Recognition of a Micromonospora DNA-binding protein by an antibody Fv

The target was a DNA-binding protein from Micromonospora: MRLVALSDIADMLGGVSRTRATEITNRATFPAPIDTVASGKVRVWDRAAVEAWIREHRPHQAQAVNPDEC

The starting antibody Fv, numbered sequentially along each chain, was: VH: QVQLQQWGAGLLKPSETLSLTCAVYGGSVGSNDSSWIRQPPGKGLEWIGEIYPSGTTIYNPSLKSRVTMSVDTSKNQFSLKVSSVTAADTAVYFCARLFDSDYLMDVWGKGTTVTVSS VL: QSVLTQPPSASGTPGQRVSISCSGSSSNFGSRTVWWYQQLPGTAPKLLIFMNNKRPSGVPDRFSGSKSGTSASLAISGLRSEDEADYYCAALGRTGDITVFGTGTKVTVL

Modelled complex:
Amino acid sequence: MRLVALSDIADMLGGVSRTRATEITNRATFPAPIDTVASGKVRVWDRAAVEAWIREHRPHQAQAVNPDEC
Amino acid sequence: QVQLQQWGAGLLKPSETLSLTCAVYGGSVGSNDSSWIRQPPGKGLEWIGEIYPSGTTIYNPSLKSRVTMSVDTSKNQFSLKVSSVTAADTAVYFCARLFDSDYLMDVWGKGTTVTVSS
Amino acid sequence: QSVLTQPPSASGTPGQRVSISCSGSSSNFGSRTVWWYQQLPGTAPKLLIFMNNKRPSGVPDRFSGSKSGTSASLAISGLRSEDEADYYCAALGRTGDITVFGTGTKVTVL
């Protein structure tokens, strides 16, 4: 699956609440949705764009002091 | 390098309102979530809540009715109020900054001791 | 609200390995990531471990973390006198809203 909705993004962020996911996805740096469905009520994003955003904006998840974990 | 400086009244009477402020240096309250944590004497850490740059708050359910947090982006500060204090609110209060919405507090203030007289 | 249970104390002599457990009571703790804080006497907590087993820059590699099922663990190998502190695990609660701290473990170096 290449598309993700808010609940998928909440899981990708580590199982955060809808409130937390909403705040994060509304940030100016967060990727724009590629579409809205259900008369504009449901936003969908490209999964790869969200993964790239997480990698860029949560660098401690990719950062390790142990070289074997890079 | 981000640093936090916190202040507020350290001695309160029962029923008063606790008011604490935390200033951010080397960073912006507009770019990261902010949090308050407390530690009663000889006891563990208790998360009070957190505030997003948007002003959206999430509070510990046990304190929710008495807690208000706010952000002042023009002063680069965030604040905590706890109403109707009792001796149970005696603690060291820490402000903290969350690393890019990751819920982990990577920068902490030095703490403010708050005592509620009996 | 969820509870993260830790032993109240742990001790060792210099050079030994000390482990601290952290157990979650919520049904989805197994899917939670756990982080750890060190609190030296009279100071604010400091981030020690994030994402179960990652160390921030500046944390010695003798500190390690792991998570298996409903239990997480912090290990201190090569124990030193400066490791005498309180240690807290933390995780998001069941709904992913609130942060829950563990009950805390005082580590004593004998």

All structures and outcomes described here were computed, and none was confirmed by experiment.

Trial 1 made light R32->T + light D97->Q. The arginine had hydrogen-bonded to the backbone of target G15, while the aspartate bonded to target S17 and, through its backbone, to target R20. The variant was predicted to bind more weakly than the start, which remained the current lead. It could not be placed reliably on the target, so the loss of those bonds was only a possible cause.

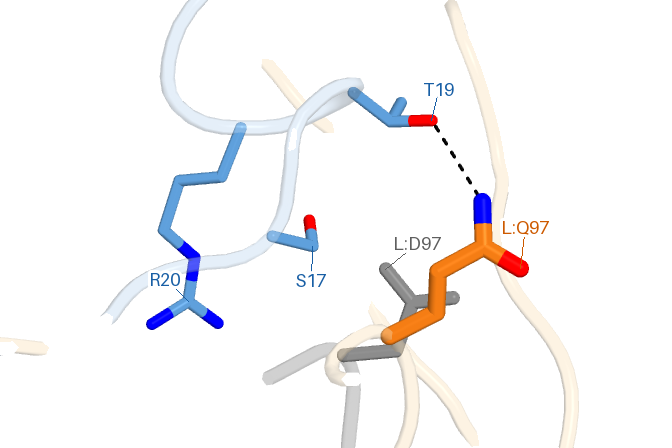
Light D97->Q near target S17, T19 and R20, with the old side chain gray, the new one orange and target residues blue. Here and below, any dashes link polar atoms that lie close in one sampled model; only those that persist from model to model count as bonds in the text.

Trial 2 combined heavy T56->H + light T95->Q. Heavy T56 had rested against target E23 and hydrogen-bonded to it, whereas light T95 only grazed target S17. The calculation disfavored the pair and left the binding geometry uncertain. A histidine ring may have fitted poorly where a small hydroxyl had met the carboxylate.

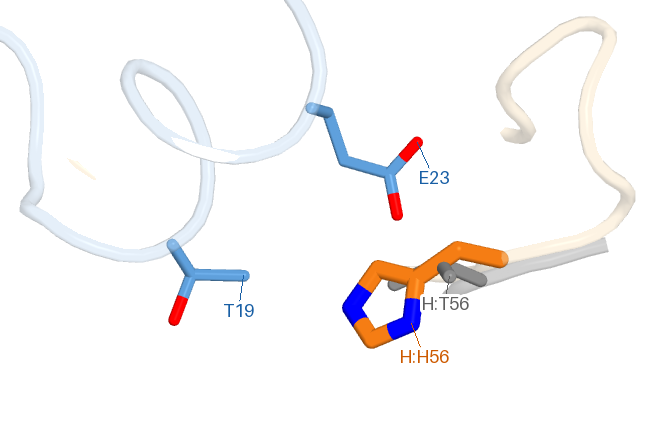
Heavy T56->H beside target T19 and E23.

In trial 3, light R32->L + light R55->N replaced the arginines that met the backbone of target G15 and lay against target V65, respectively. The edits were predicted to impair binding. No dependable structure emerged, but both variants lacking light R32 had now fallen behind, suggesting that its hydrogen bond was useful.

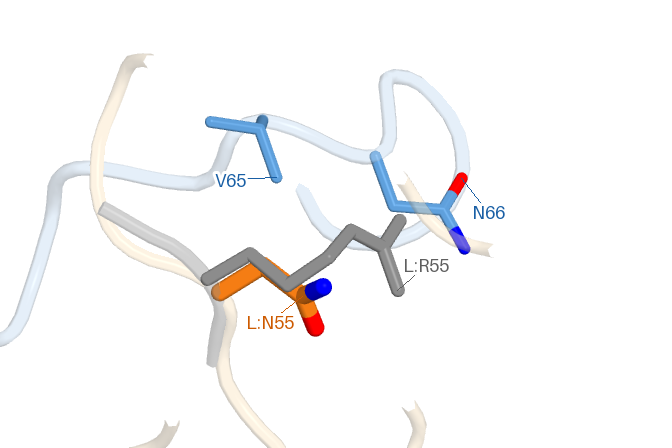
Light R55->N, laid onto the earlier design's pose, near target V65 and N66.

Trial 4 introduced heavy D33->W + light T95->Q. The aspartate had formed a salt bridge with target R27, and the threonine lay at the edge of target S17. This variant was a poorer predicted binder, with unresolved contacts. Trading a charge partner for a bulky neutral ring was a plausible cost, although the glutamine, shared with trial 2, could also have contributed.

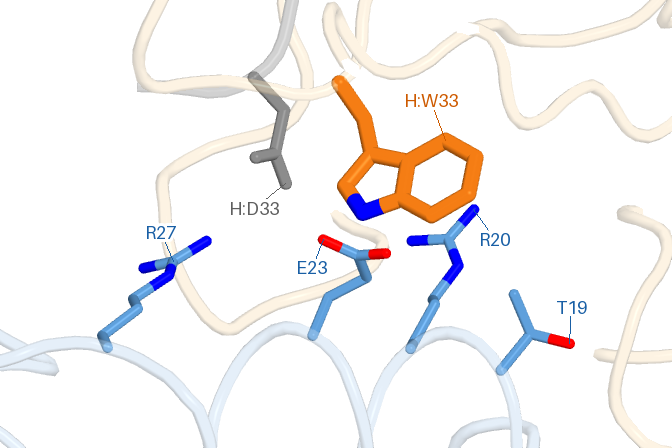
Heavy D33->W with target T19, R20, E23 and R27.

Trial 5 made two charge-preserving edits, heavy D100->E + light R55->K, at residues that touched target H57 and V65, respectively. Predicted binding was essentially unchanged, and the edits were not kept. The glutamate still lay against target H57, while the lysine had no lasting partner, which suggested that the contact with target V65 mattered little.

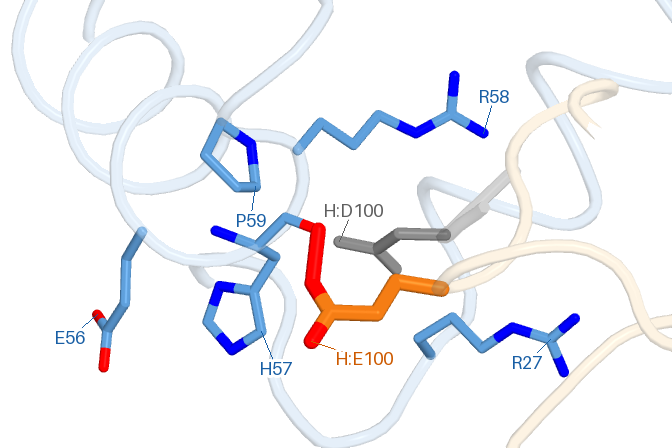
Heavy D100->E near target R27, H57 and R58.

Trial 6 tested heavy Y52->D + heavy S54->N. The tyrosine had leaned on target R20 and E23 and hydrogen-bonded to the former, and the serine bonded to the latter. The combination was computed to be unfavorable. Its geometry was uncertain, but removing the ring and putting a negative charge near target E23 could have cost packing and added repulsion.

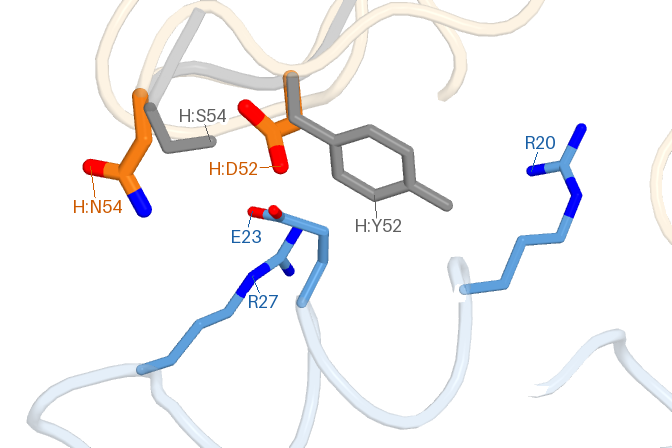
Heavy Y52->D + heavy S54->N, laid onto the earlier design's pose, with target R20, E23 and R27.

Trial 7 paired light S31->R + light M51->G. The serine had no stable partner, and the methionine lay against target Q61. The variant was predicted to bind more tightly and became the current lead. Light R31 formed a salt bridge with target D11, while light G51 just brushed target H60. Elsewhere, the backbone of heavy S101 gained a hydrogen bond to target R58, and light L92 eased away from target V16. The new charge pair, the room left by the methionine, or both may have helped.

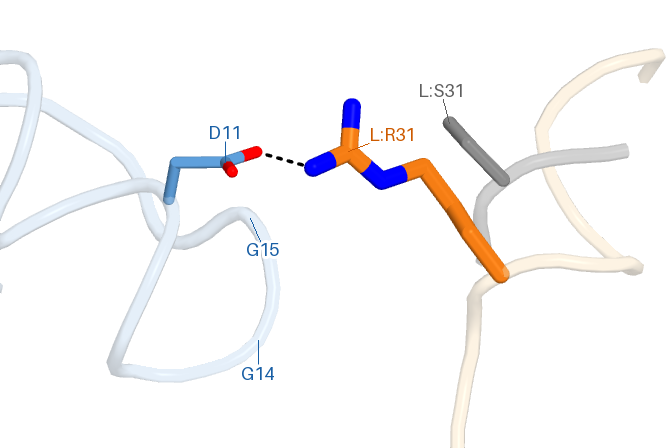
Light S31->R near target D11, G14 and G15.

Trial 8 made heavy D102->G + light L92->F. The aspartate had lain against target R58 and H60, with a salt bridge to the first and a hydrogen bond to the second. The leucine scarcely reached target V16 and R20. The result was a far poorer predicted binder that could not be positioned with confidence. Glycine would have removed the aspartate's side-chain interactions and may also have loosened heavy CDR3.

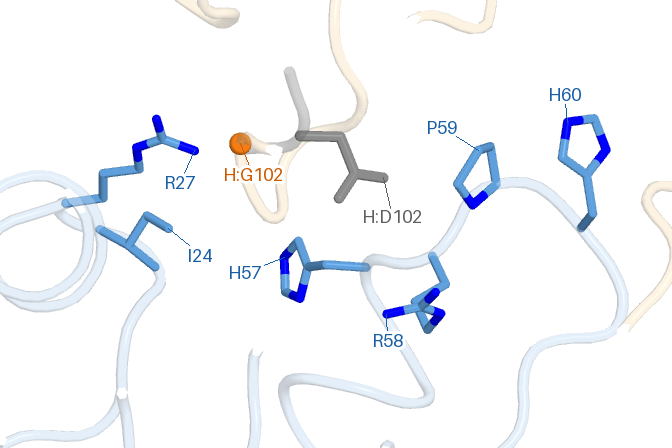
Heavy D102->G with target R58, P59 and H60.

In trial 9, heavy Y103->E + light K54->S replaced a ring lying against target R20 and a lysine that skimmed target P59 and H60. The calculation favored the edits, and both were carried forward. Heavy E103 formed salt bridges with target R20 and R58, while light S54 had no regular contact. Heavy D102 gave up its own bridge to target R58 but gained contacts with target P59 and the H60 backbone. A carboxylate probably suited the space between two arginines better than a neutral ring.

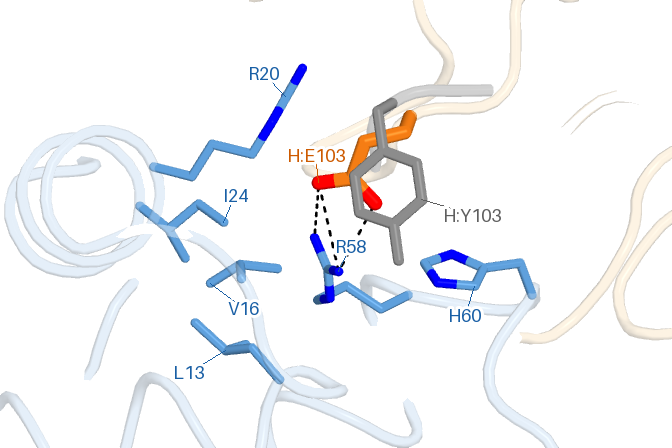
Heavy Y103->E among target V16, R20, I24 and R58.

Trial 10 tried light L92->F + light T95->P. Both old residues had made only glancing contacts, the leucine with target V16 and R20 and the threonine with target G15 through S17. The pair was computed to be about neutral and was not retained. The phenylalanine settled against target R20 and light D97 gained a salt bridge to it, but the proline had no steady partner, and hydrogen bonds to the backbone of target G15 and S17 disappeared. Gains and losses may have cancelled. Tolerance of phenylalanine here also pointed to the glycine as the likelier problem in trial 8.

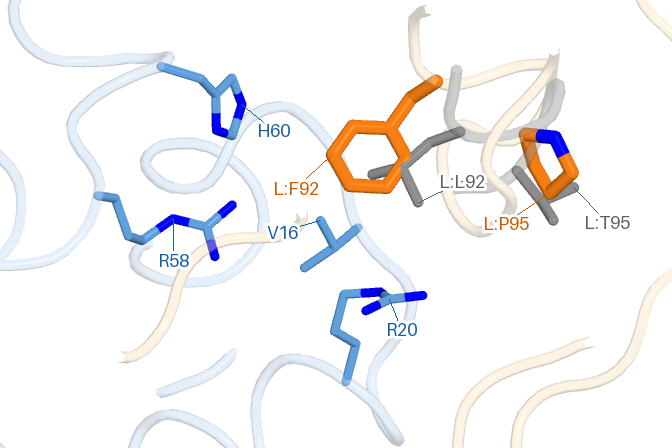
Light L92->F + light T95->P with target V16, R20, R58 and H60.

Trial 11 combined heavy S101->G + light G51->M. The serine had touched target W53 and hydrogen-bonded to target R27 and, through its backbone, R58; the glycine hardly met target H60. This variant was predicted to bind much more weakly than the current lead. Heavy G101 kept only the backbone bond, and the restored methionine lay against target H60 and Q61. Heavy D100 gained a salt bridge to target R27 but lost its packing with target H57. Loss of the serine hydroxyl or crowding by methionine could have unsettled the loop.

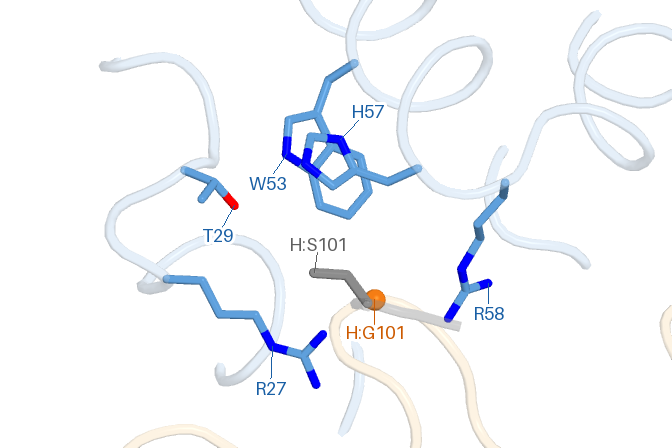
Heavy S101->G near target R27, W53 and R58.

Trial 12 introduced heavy D100->E + light G96->E. The aspartate had hydrogen-bonded to target H57 and R27, and the glycine backbone to target S17 and R20. The edits were strongly disfavored by the calculation. Heavy E100 kept both bonds, whereas light E96 lost those of the glycine and lay against target V16, and light R32 released target G15. Since heavy E100 had been tolerated in trial 5, the likelier cause was a side chain at light 96 disturbing the close approach of the backbones.

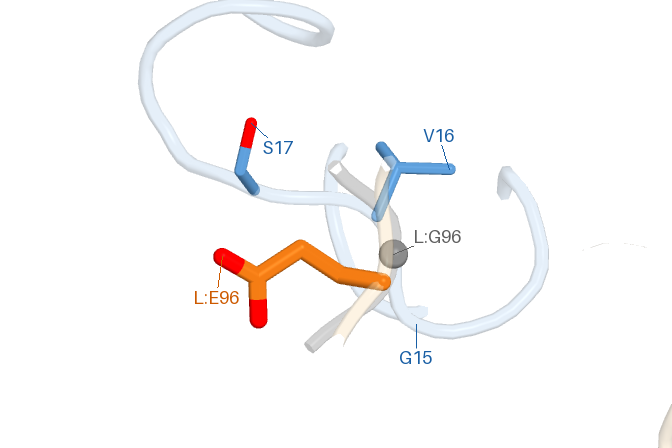
Light G96->E beside target G15, V16 and S17.

Trial 13 made heavy Y52->F + light S54->L. The tyrosine had hydrogen-bonded to target R20 and touched target E23, while the serine had no persistent contact. The pair was predicted to improve binding and entered the current lead. Heavy F52 lay against both target residues, light L54 reached target Q63, and heavy S101 gained a backbone bond with target H57, although a few contacts elsewhere lapsed. The tyrosine hydroxyl appeared dispensable, and added packing at either edited site could have explained the gain.

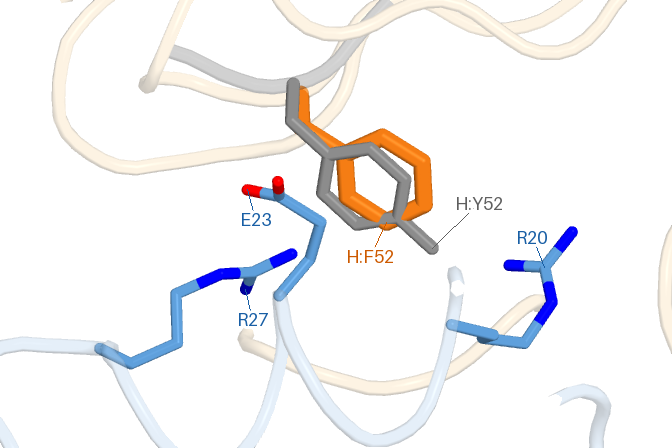
Heavy Y52->F with target R20, E23 and R27.

Trial 14 tested heavy E50->D + light D97->Y. The glutamate had formed a salt bridge with target R20, and the aspartate had hydrogen bonds to target S17 and R20. These edits were predicted to impair binding greatly. Heavy D50 kept the bridge, and light Y97 kept the backbone bond to target R20 but touched target S17 without bonding. Heavy CDR3 also lost bonds to the backbone of target H57 and H60. The missing hydrogen bonds may have contributed, though the local changes did not clearly explain so large an effect.

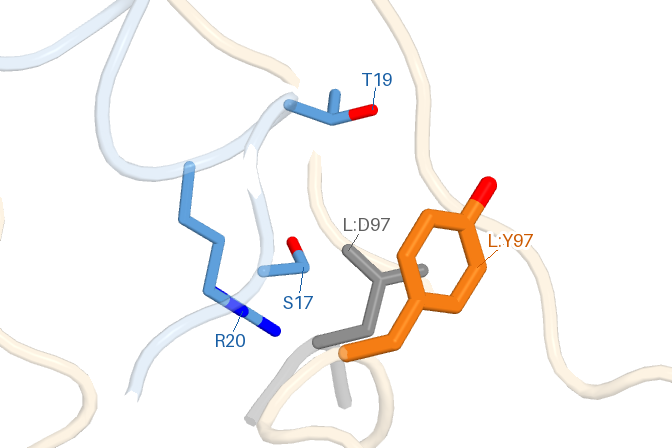
Light D97->Y near target S17, T19 and R20.

In trial 15, heavy D33->W + light G96->V replaced the salt-bridge partner of target R27 and the glycine whose backbone bonded to target S17 and R20. The change was computed to be highly unfavorable, and no trustworthy arrangement was found. Together with trials 4 and 12, this suggested that one or both positions accommodated added bulk poorly.

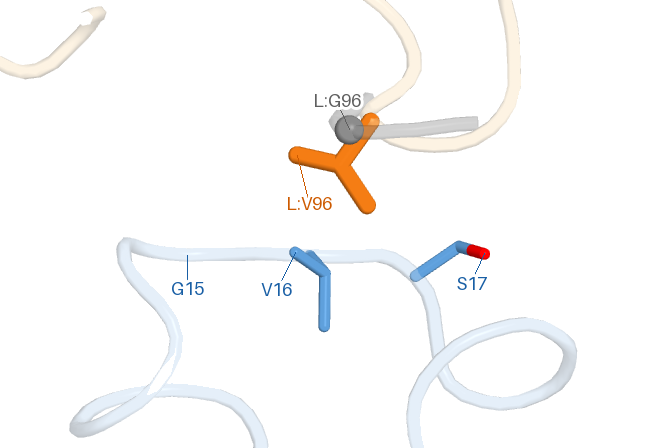
Light G96->V, laid onto the earlier design's pose, beside target G15, V16 and S17.

Trial 16 paired heavy E50->A + heavy S101->E. The glutamate had bridged to target R20, and the serine had engaged target R27, W53, H57 and R58. The variant was predicted to bind more weakly. Heavy A50 made no lasting contact, heavy E101 merely rested against target H57, and heavy D100 lost its hold on that histidine. The missing salt bridge was a likely cost, and glutamate may have been too long for the serine's niche, despite the nearby arginines.

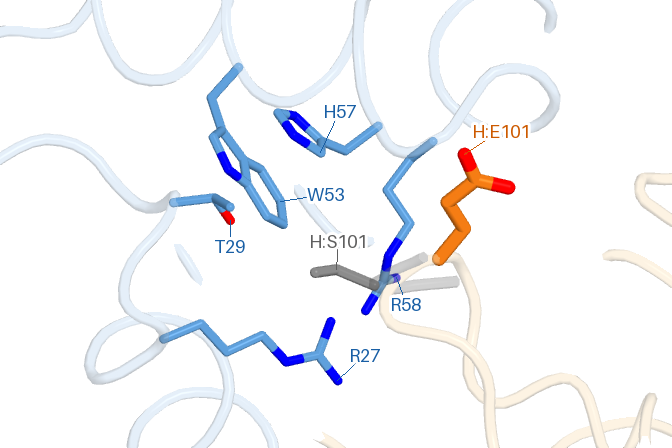
Heavy S101->E among target R27, W53, H57 and R58.

Trial 17 made heavy E103->F + light R31->S. The glutamate had formed salt bridges with target R20 and R58, and the arginine had held target D11 by both side chain and backbone. The variant was a poorer predicted binder than the current lead. Heavy F103 lay against target V16, R20 and R58, while light S31 found no stable partner. Aromatic packing apparently did not make up for the lost charge pairs, whose separate contributions remained unknown.

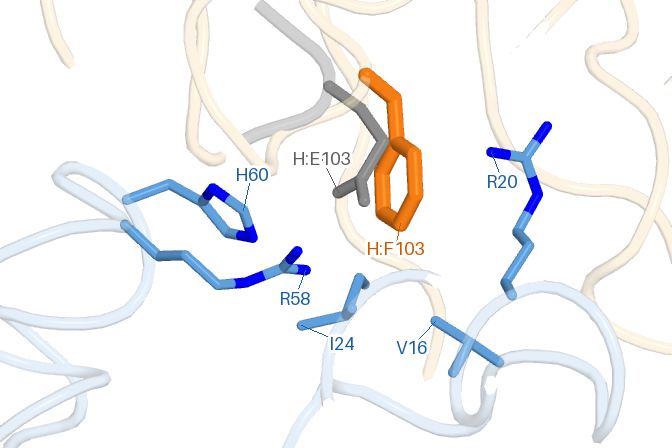
Heavy E103->F near target V16, R20 and R58.

The best design overall came from trial 13 and was predicted to bind far more tightly than the start. Its net edits were heavy Y52->F + heavy Y103->E + light S31->R + light M51->G + light K54->L, giving: VH: QVQLQQWGAGLLKPSETLSLTCAVYGGSVGSNDSSWIRQPPGKGLEWIGEIFPSGTTIYNPSLKSRVTMSVDTSKNQFSLKVSSVTAADTAVYFCARLFDSDELMDVWGKGTTVTVSS VL: QSVLTQPPSASGTPGQRVSISCSGSSSNFGRRTVWWYQQLPGTAPKLLIFGNNLRPSGVPDRFSGSKSGTSASLAISGLRSEDEADYYCAALGRTGDITVFGTGTKVTVL

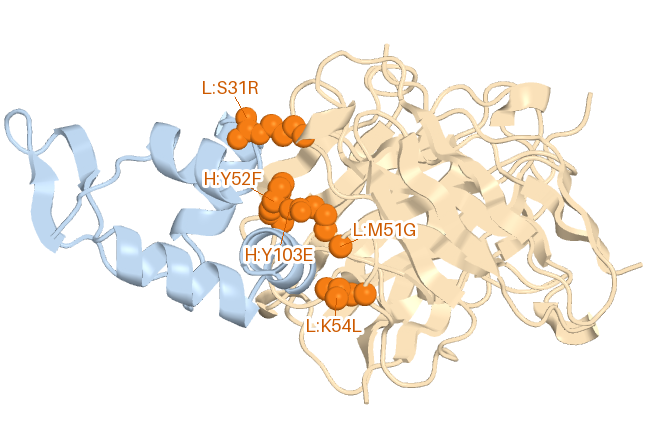
The whole final complex, with the target pale blue, the binder pale orange and side chains that differ from the start as orange spheres.

The predictions favored a binder that met the target's charges with opposite ones: acids at heavy 33 for target R27, heavy 50 for target R20 and heavy 103 for target R20 and R58, with arginine at light 31 for target D11. Around these they favored a network of hydrogen bonds. Heavy S54 and T56 offered hydroxyls to target E23, and an acid at heavy 100 followed by heavy S101 and D102 fitted target H57 through H60. Light R32, G96 and D97 held the target loop from G14 to S17. The preferred packing used an aromatic ring at heavy 52 and leucine at light 54, with glycine leaving room at light 51.

Because edits came in pairs, these preferences were inferences about each position. Within that limit, the predictions argued against removing the charge partners, replacing light R32 or D97, adding a side chain at light 96, putting glycine at heavy 101 or 102, lengthening heavy 101, or placing an acid at heavy 52 beside target E23.